Client: The target is a helicase associated domain-containing protein from Streptomyces: MPVGASRWEINLAAARQFKAREGHLRVPRAHTETVTDTDGREHHIRLGVFRSNTRTHHKKQKLSPEQIREATETGLLA

The starting nanobody, numbered sequentially, is: QVQLVESGGGLVQAGGSLRLSCAASGRTDSIDSMGWYRQAPGKQRELVAAIIMRRFVMYGDFVKGRFTISRGNAKNTVYLQMNSLSVEDTAVYYCAAAYAPVDLSGLYNGDAFDYWGQGTQVTVSS

Modelled complex:
Amino acid sequence: MPVGASRWEINLAAARQFKAREGHLRVPRAHTETVTDTDGREHHIRLGVFRSNTRTHHKKQKLSPEQIREATETGLLA
Amino acid sequence: QVQLVESGGGLVQAGGSLRLSCAASGRTDSIDSMGWYRQAPGKQRELVAAIIMRRFVMYGDFVKGRFTISRGNAKNTVYLQMNSLSVEDTAVYYCAAAYAPVDLSGLYNGDAFDYWGQGTQVTVSS
Repeated sequence: MPVGASRWEINLAAARQFKAREGHLRVPRAHTETVTDTDGREHHIRLGVFRSNTRTHHKKQKLSPEQIREATETGLLA
Repeated sequence: QVQLVESGGGLVQAGGSLRLSCAASGRTDSIDSMGWYRQAPGKQRELVAAIIMRRFVMYGDFVKGRFTISRGNAKNTVYLQMNSLSVEDTAVYYCAAAYAPVDLSGLYNGDAFDYWGQGTQVTVSS
């Protein structure tokens, strides 16, 4: 596994973690979600902002086909 | 198709440590997530630890820093280091794997995982 996962991958992991814990993606705007790598590194992700920005980028057709598929599967665009 | 084989279970005194191993064989290149679950008699299966999206870790709430999941150099092996064991940790421990990072809403009960080992018994005596 590369050490430098992309920002998109890290943010997506945060969304999946929140959904796994909470059962939904109704993330408060100010919510920060912490994800941990296998090497112990913590990433503090502003998940509420990420969800909002992802939905906006989708409306503006700025997501790649792969990003659309991943966001749809995760529930970010629901 | 993936086959999962657990090892390292056994009898250990309370306060002791045990290290579980899980080796995956078959089509292992596409494995996205691997993890450990446990089930005691009369209880629901519960998450112990998982590596998600090949690099992010999640633990069950009861772990409280006592257990550590790690990956072996070959990428198709995961370990569970279990420290400060108590009688409440007595259970069958199962290795699980999934190919794609789909809906993880079933992570804590194991519904998110497609492939399972046969389990290894861990018994903690007081």

Consultant: All structures and binding effects here are predictions rather than measurements, and they may be mistaken.

Client: The first mutant has G to S at position 106, in the binder's CDR3 loop. What happens?

Consultant: The starting design has no reliable placement on the target, so G106 has no known partners. The predicted effect is negative. The mutant cannot be placed either, and the start remains the running best.

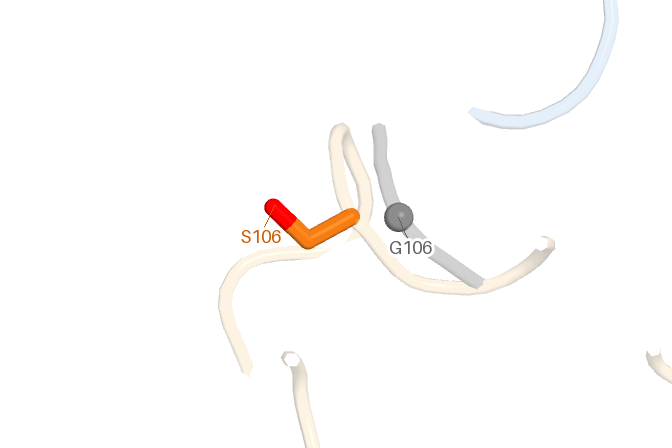
G to S at position 106, with the old side chain gray and the new one orange; target residues, blue in close-ups, are too distant to appear. In every panel, a dashed line is a polar contact in that particular model; the discussion ignores those that don't recur across predictions.

Client: What about A to G at position 112, also in CDR3?

Consultant: What A112 touches is unknown. Predicted affinity decreases, and the binding mode stays uncertain. Glycine may make the loop floppier.

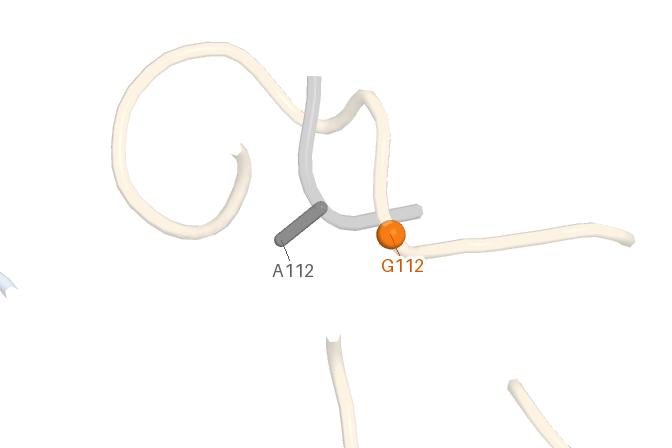
A to G at position 112, with no target residue near enough to draw.

Client: And V to E at position 102?

Consultant: This CDR3 valine has no assignable contacts. The mutant is expected to be a weaker binder. A charge replaces a hydrophobic group, but no dependable interface explains the loss.

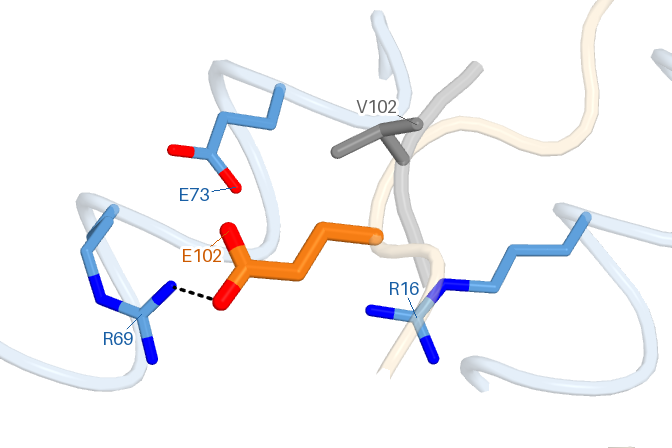
V to E at position 102, with target R16, R69 and E73.

Client: In CDR2, how does R to L at position 55 fare?

Consultant: The arginine's partners are undetermined. The substitution has a negative predicted effect, with the placement still unsettled. Losing the charge might matter.

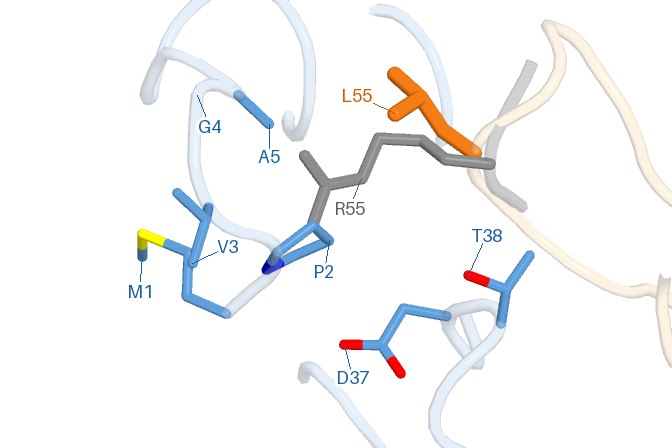
R to L at position 55, with target residues including G4, A5, D37 and T38.

Client: Next door, F to M at position 56?

Consultant: I cannot say what the ring touches. With methionine, predicted affinity decreases and no clear pose emerges. A flexible chain may be a poor replacement for a flat aromatic surface.

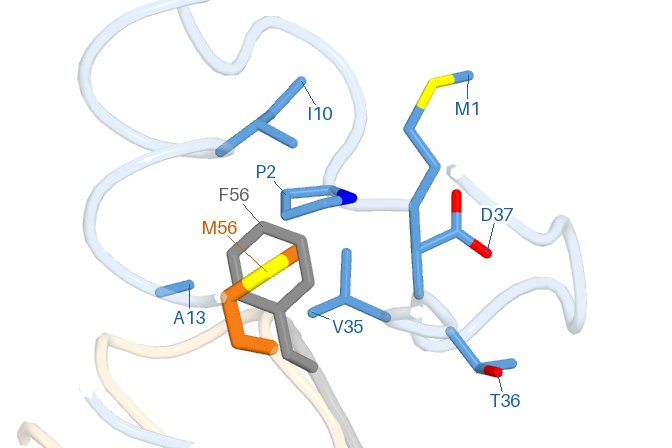
F to M at position 56, with target residues including I10, A13 and V35.

Client: What does R to V at position 55 do?

Consultant: Again, R55 has no established contacts. A weaker binder is expected, still without a credible pose. Both valine and leucine do worse, so arginine's length or charge may be useful.

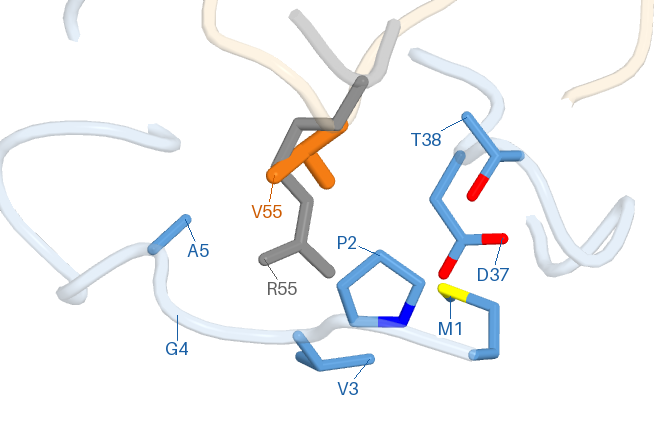
R to V at position 55, with target residues including G4, A5, D37 and T38.

Client: Back in CDR3, Y to R at position 108?

Consultant: The tyrosine's surroundings are uncertain. The predicted effect of trading its ring for a positive charge is negative, and there are no trustworthy contacts to say why.

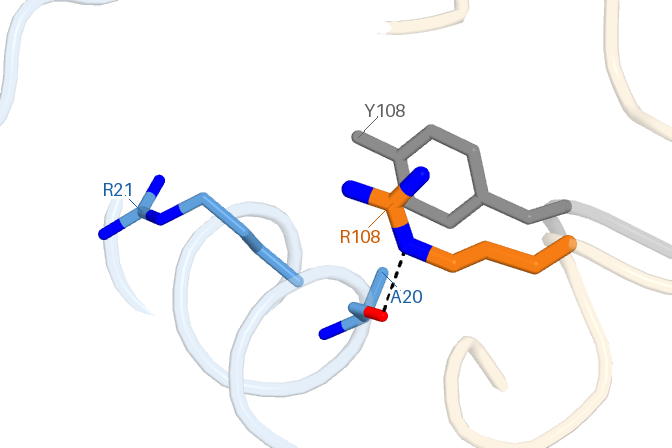
Y to R at position 108, with target A20 and R21.

Client: And the opposite charge, Y to E at position 108?

Consultant: From the same unplaced tyrosine, predicted affinity decreases too, and the pose stays unresolved. Since neither charge helps, the missing ring may be the common cause.

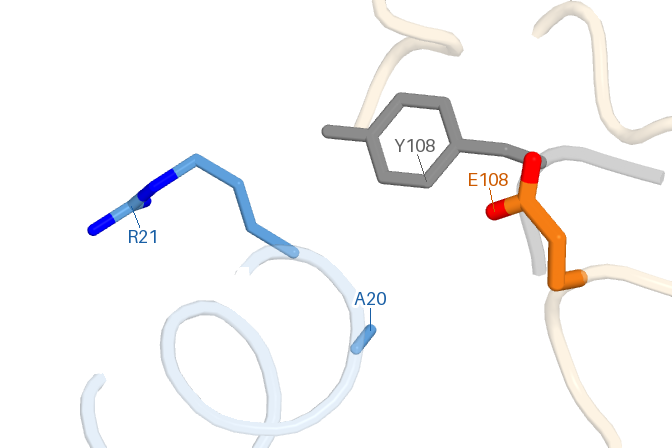
Y to E at position 108, with target A20 and R21.

Client: How about D to Q at position 103?

Consultant: No partner can be named for this CDR3 aspartate. The longer, neutral glutamine is expected to give a weaker binder. Without a reliable complex, the cause is unclear.

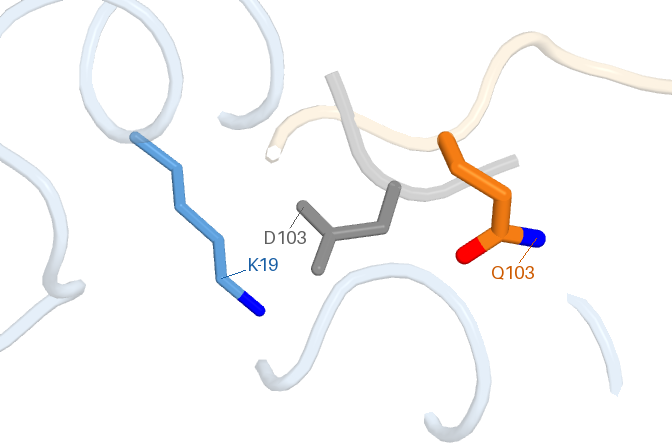
D to Q at position 103, with target K19.

Client: In CDR2, I to N at position 51?

Consultant: The isoleucine's contacts are unknown. The predicted effect is negative, and the placement remains doubtful. A polar amide might disturb hydrophobic packing at the loop's base.

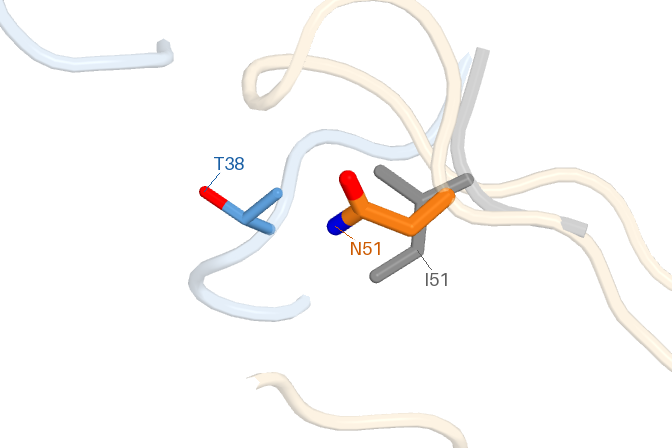
I to N at position 51, with target T38.

Client: What follows from M to S at position 58?

Consultant: This CDR2 methionine cannot be located against the target. Predicted affinity decreases. The mutant also lacks a firm pose, so blaming lost hydrophobic bulk is only a guess.

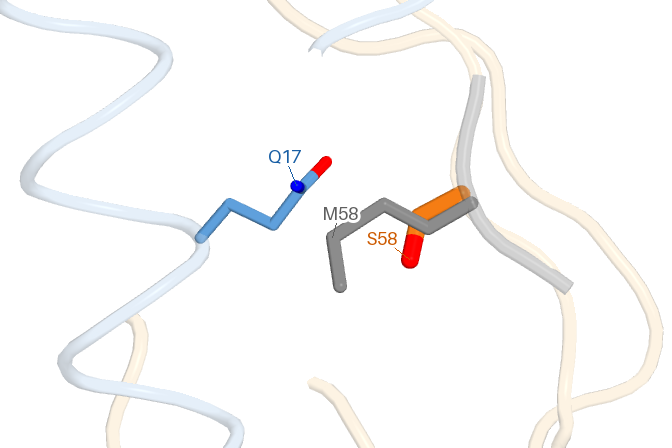
M to S at position 58, with target Q17.

Client: And F to L at position 56?

Consultant: F56 still has no defined partners. This mutant is expected to be a weaker binder, with no settled placement. Leucine, like methionine, is hydrophobic, which suggests that the ring's size or shape matters.

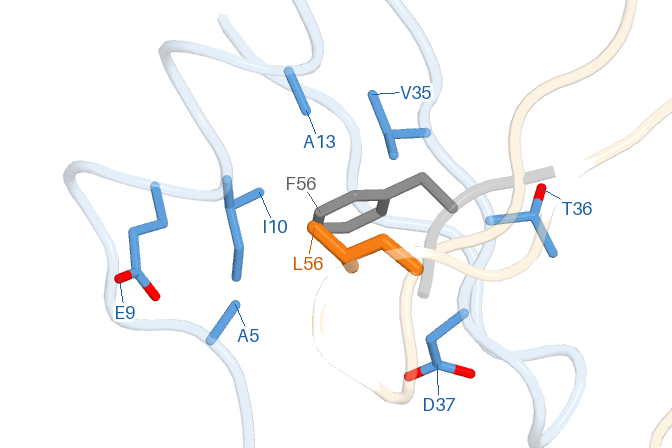
F to L at position 56, with target residues including E9, I10, A13 and V35.

Client: In CDR3, L to V at position 104?

Consultant: The leucine's contacts are unknown. Predicted affinity increases sharply, and this mutant becomes the running best. The binder now has a credible pose, with V104 resting against target R16, K19 and A20. The shorter, beta-branched side chain may fit this helix better, meeting the alanine and the hydrocarbon stems of the charged residues, or it may steady the loop.

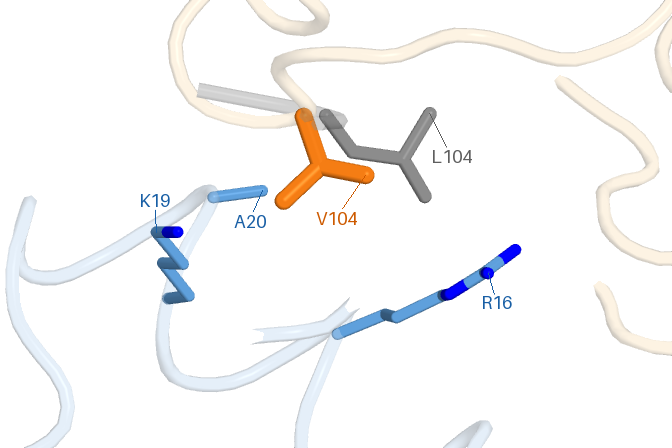
L to V at position 104, with target R16, K19 and A20.

Client: Keeping V104, what about P to R at position 101?

Consultant: This CDR3 proline makes no consistent contact with the target. The predicted effect is positive, so R101 joins V104 in the running best.

The arginine lies against target R16, bringing like charges close, and the pose shifts. Binder D32 gains a salt bridge to R16. In the binder's framework, Y37 gains a hydrogen bond to the backbone of target A20, and L47 meets target R21. Meanwhile, binder I51 leaves target T38, and target E9 loses its salt bridge with binder R55 and its packing with F56.

The gain plausibly comes from this rearrangement as a whole, with D32 perhaps offsetting the repulsion between the arginines.

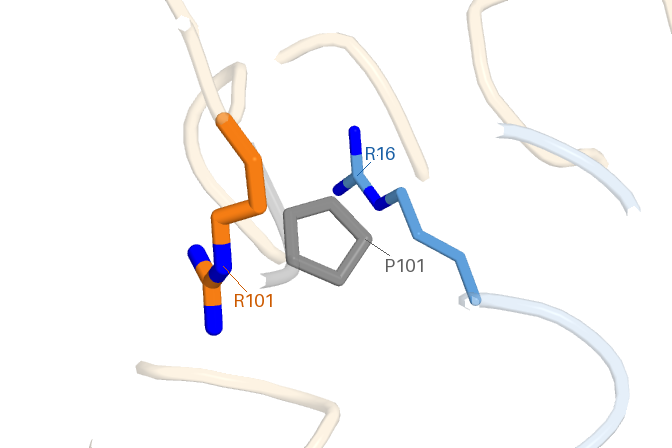
P to R at position 101, with target R16 and the old binder overlaid on the new pose.

Client: On this background, what does G to S at position 106 do?

Consultant: G106 has no persistent target partner. Predicted affinity decreases greatly, and the substitution is dropped. The binder can no longer be placed reliably. Serine is unfavorable on both backgrounds, so the loop may need a backbone shape or tight turn that glycine allows.

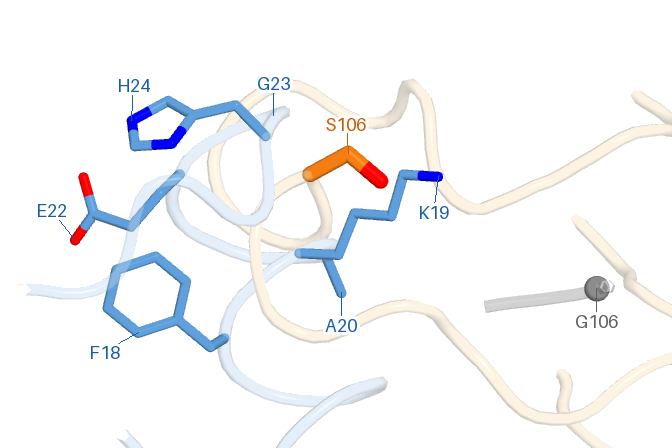
G to S at position 106, overlaid on the earlier design's pose, with target residues including K19, A20, E22 and G23.

Client: How does A to P at position 100 compare with the running best?

Consultant: A100, in CDR3, only grazes target R16. Predicted affinity is essentially unchanged, so alanine stays. Proline grazes R16 too. Binder V104 picks up target A15 and F50, and binder L107 picks up target L25, but that added packing brings no evident benefit.

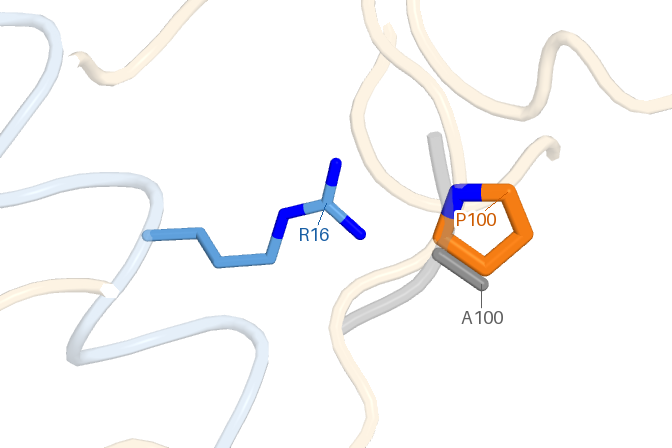
A to P at position 100, with target R16.

Client: And G to A at position 110?

Consultant: This CDR3 glycine forms a backbone hydrogen bond to target K19. The predicted effect is about neutral, and glycine is retained. Alanine preserves the bond, which needs no particular binder side chain and may explain the tolerance. Binder F56 gains packing with target T36, and binder L107 with target L25, without a clear advantage.

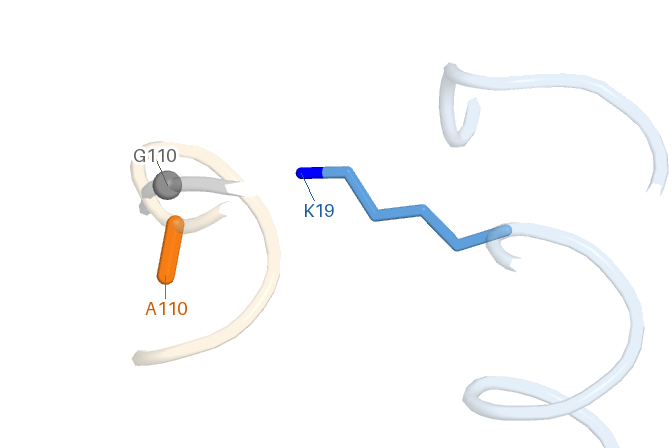
G to A at position 110, with target K19.

Client: Which design comes out best overall?

Consultant: The one combining L to V at position 104 with P to R at position 101. It is expected to be a far stronger binder than the start, though confidence in its modelled interface is only moderate.

Its sequence is: QVQLVESGGGLVQAGGSLRLSCAASGRTDSIDSMGWYRQAPGKQRELVAAIIMRRFVMYGDFVKGRFTISRGNAKNTVYLQMNSLSVEDTAVYYCAAAYARVDVSGLYNGDAFDYWGQGTQVTVSS

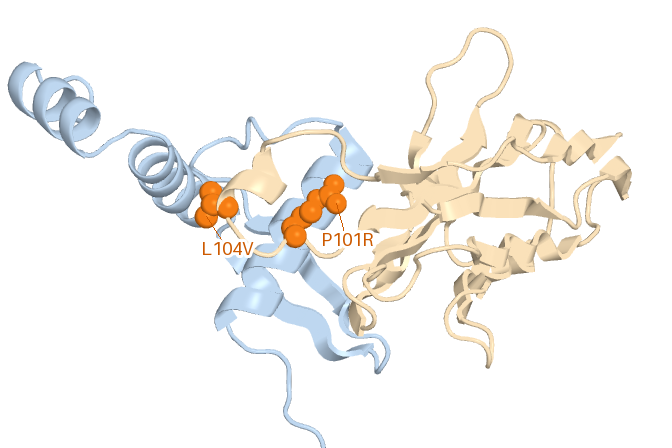
The whole final complex, with the target pale blue, the binder pale orange and the substituted side chains, R101 and V104, as orange spheres.

Client: What does this target want from a binder?

Consultant: The predictions favor covering the target helix around R16, K19 and A20. R16 takes a salt bridge from binder D32, hydrogen bonds from S33 and the Y99 backbone, and packing from I52, M53 and R101. Target K19 bonds to the backbone of binder L107, Y108 and G110, so loop shape probably matters there. Binder A112, Y37 and L47 extend the coverage over target A20 and R21.

In CDR2, binder F56 sets its ring among target A5, I10, A13, V35 and D37, while binder R55 and V57 pair backbone to backbone with target T38 and T36. Many of these roles rest on modelled contacts alone.

The best-supported choices in the binder are compact valine at 104, which lies against target T54 in the final pose, arginine at 101 and glycine at 106. Less certainly, because those comparisons lack reliable poses, the predictions favor keeping aromatics at 56 and 108, hydrophobic residues at 51, 58 and 102, arginine at 55, aspartate at 103 and alanine at 112. They argue against serine at 106, and against judging a substitution only by nearby charges or added contacts.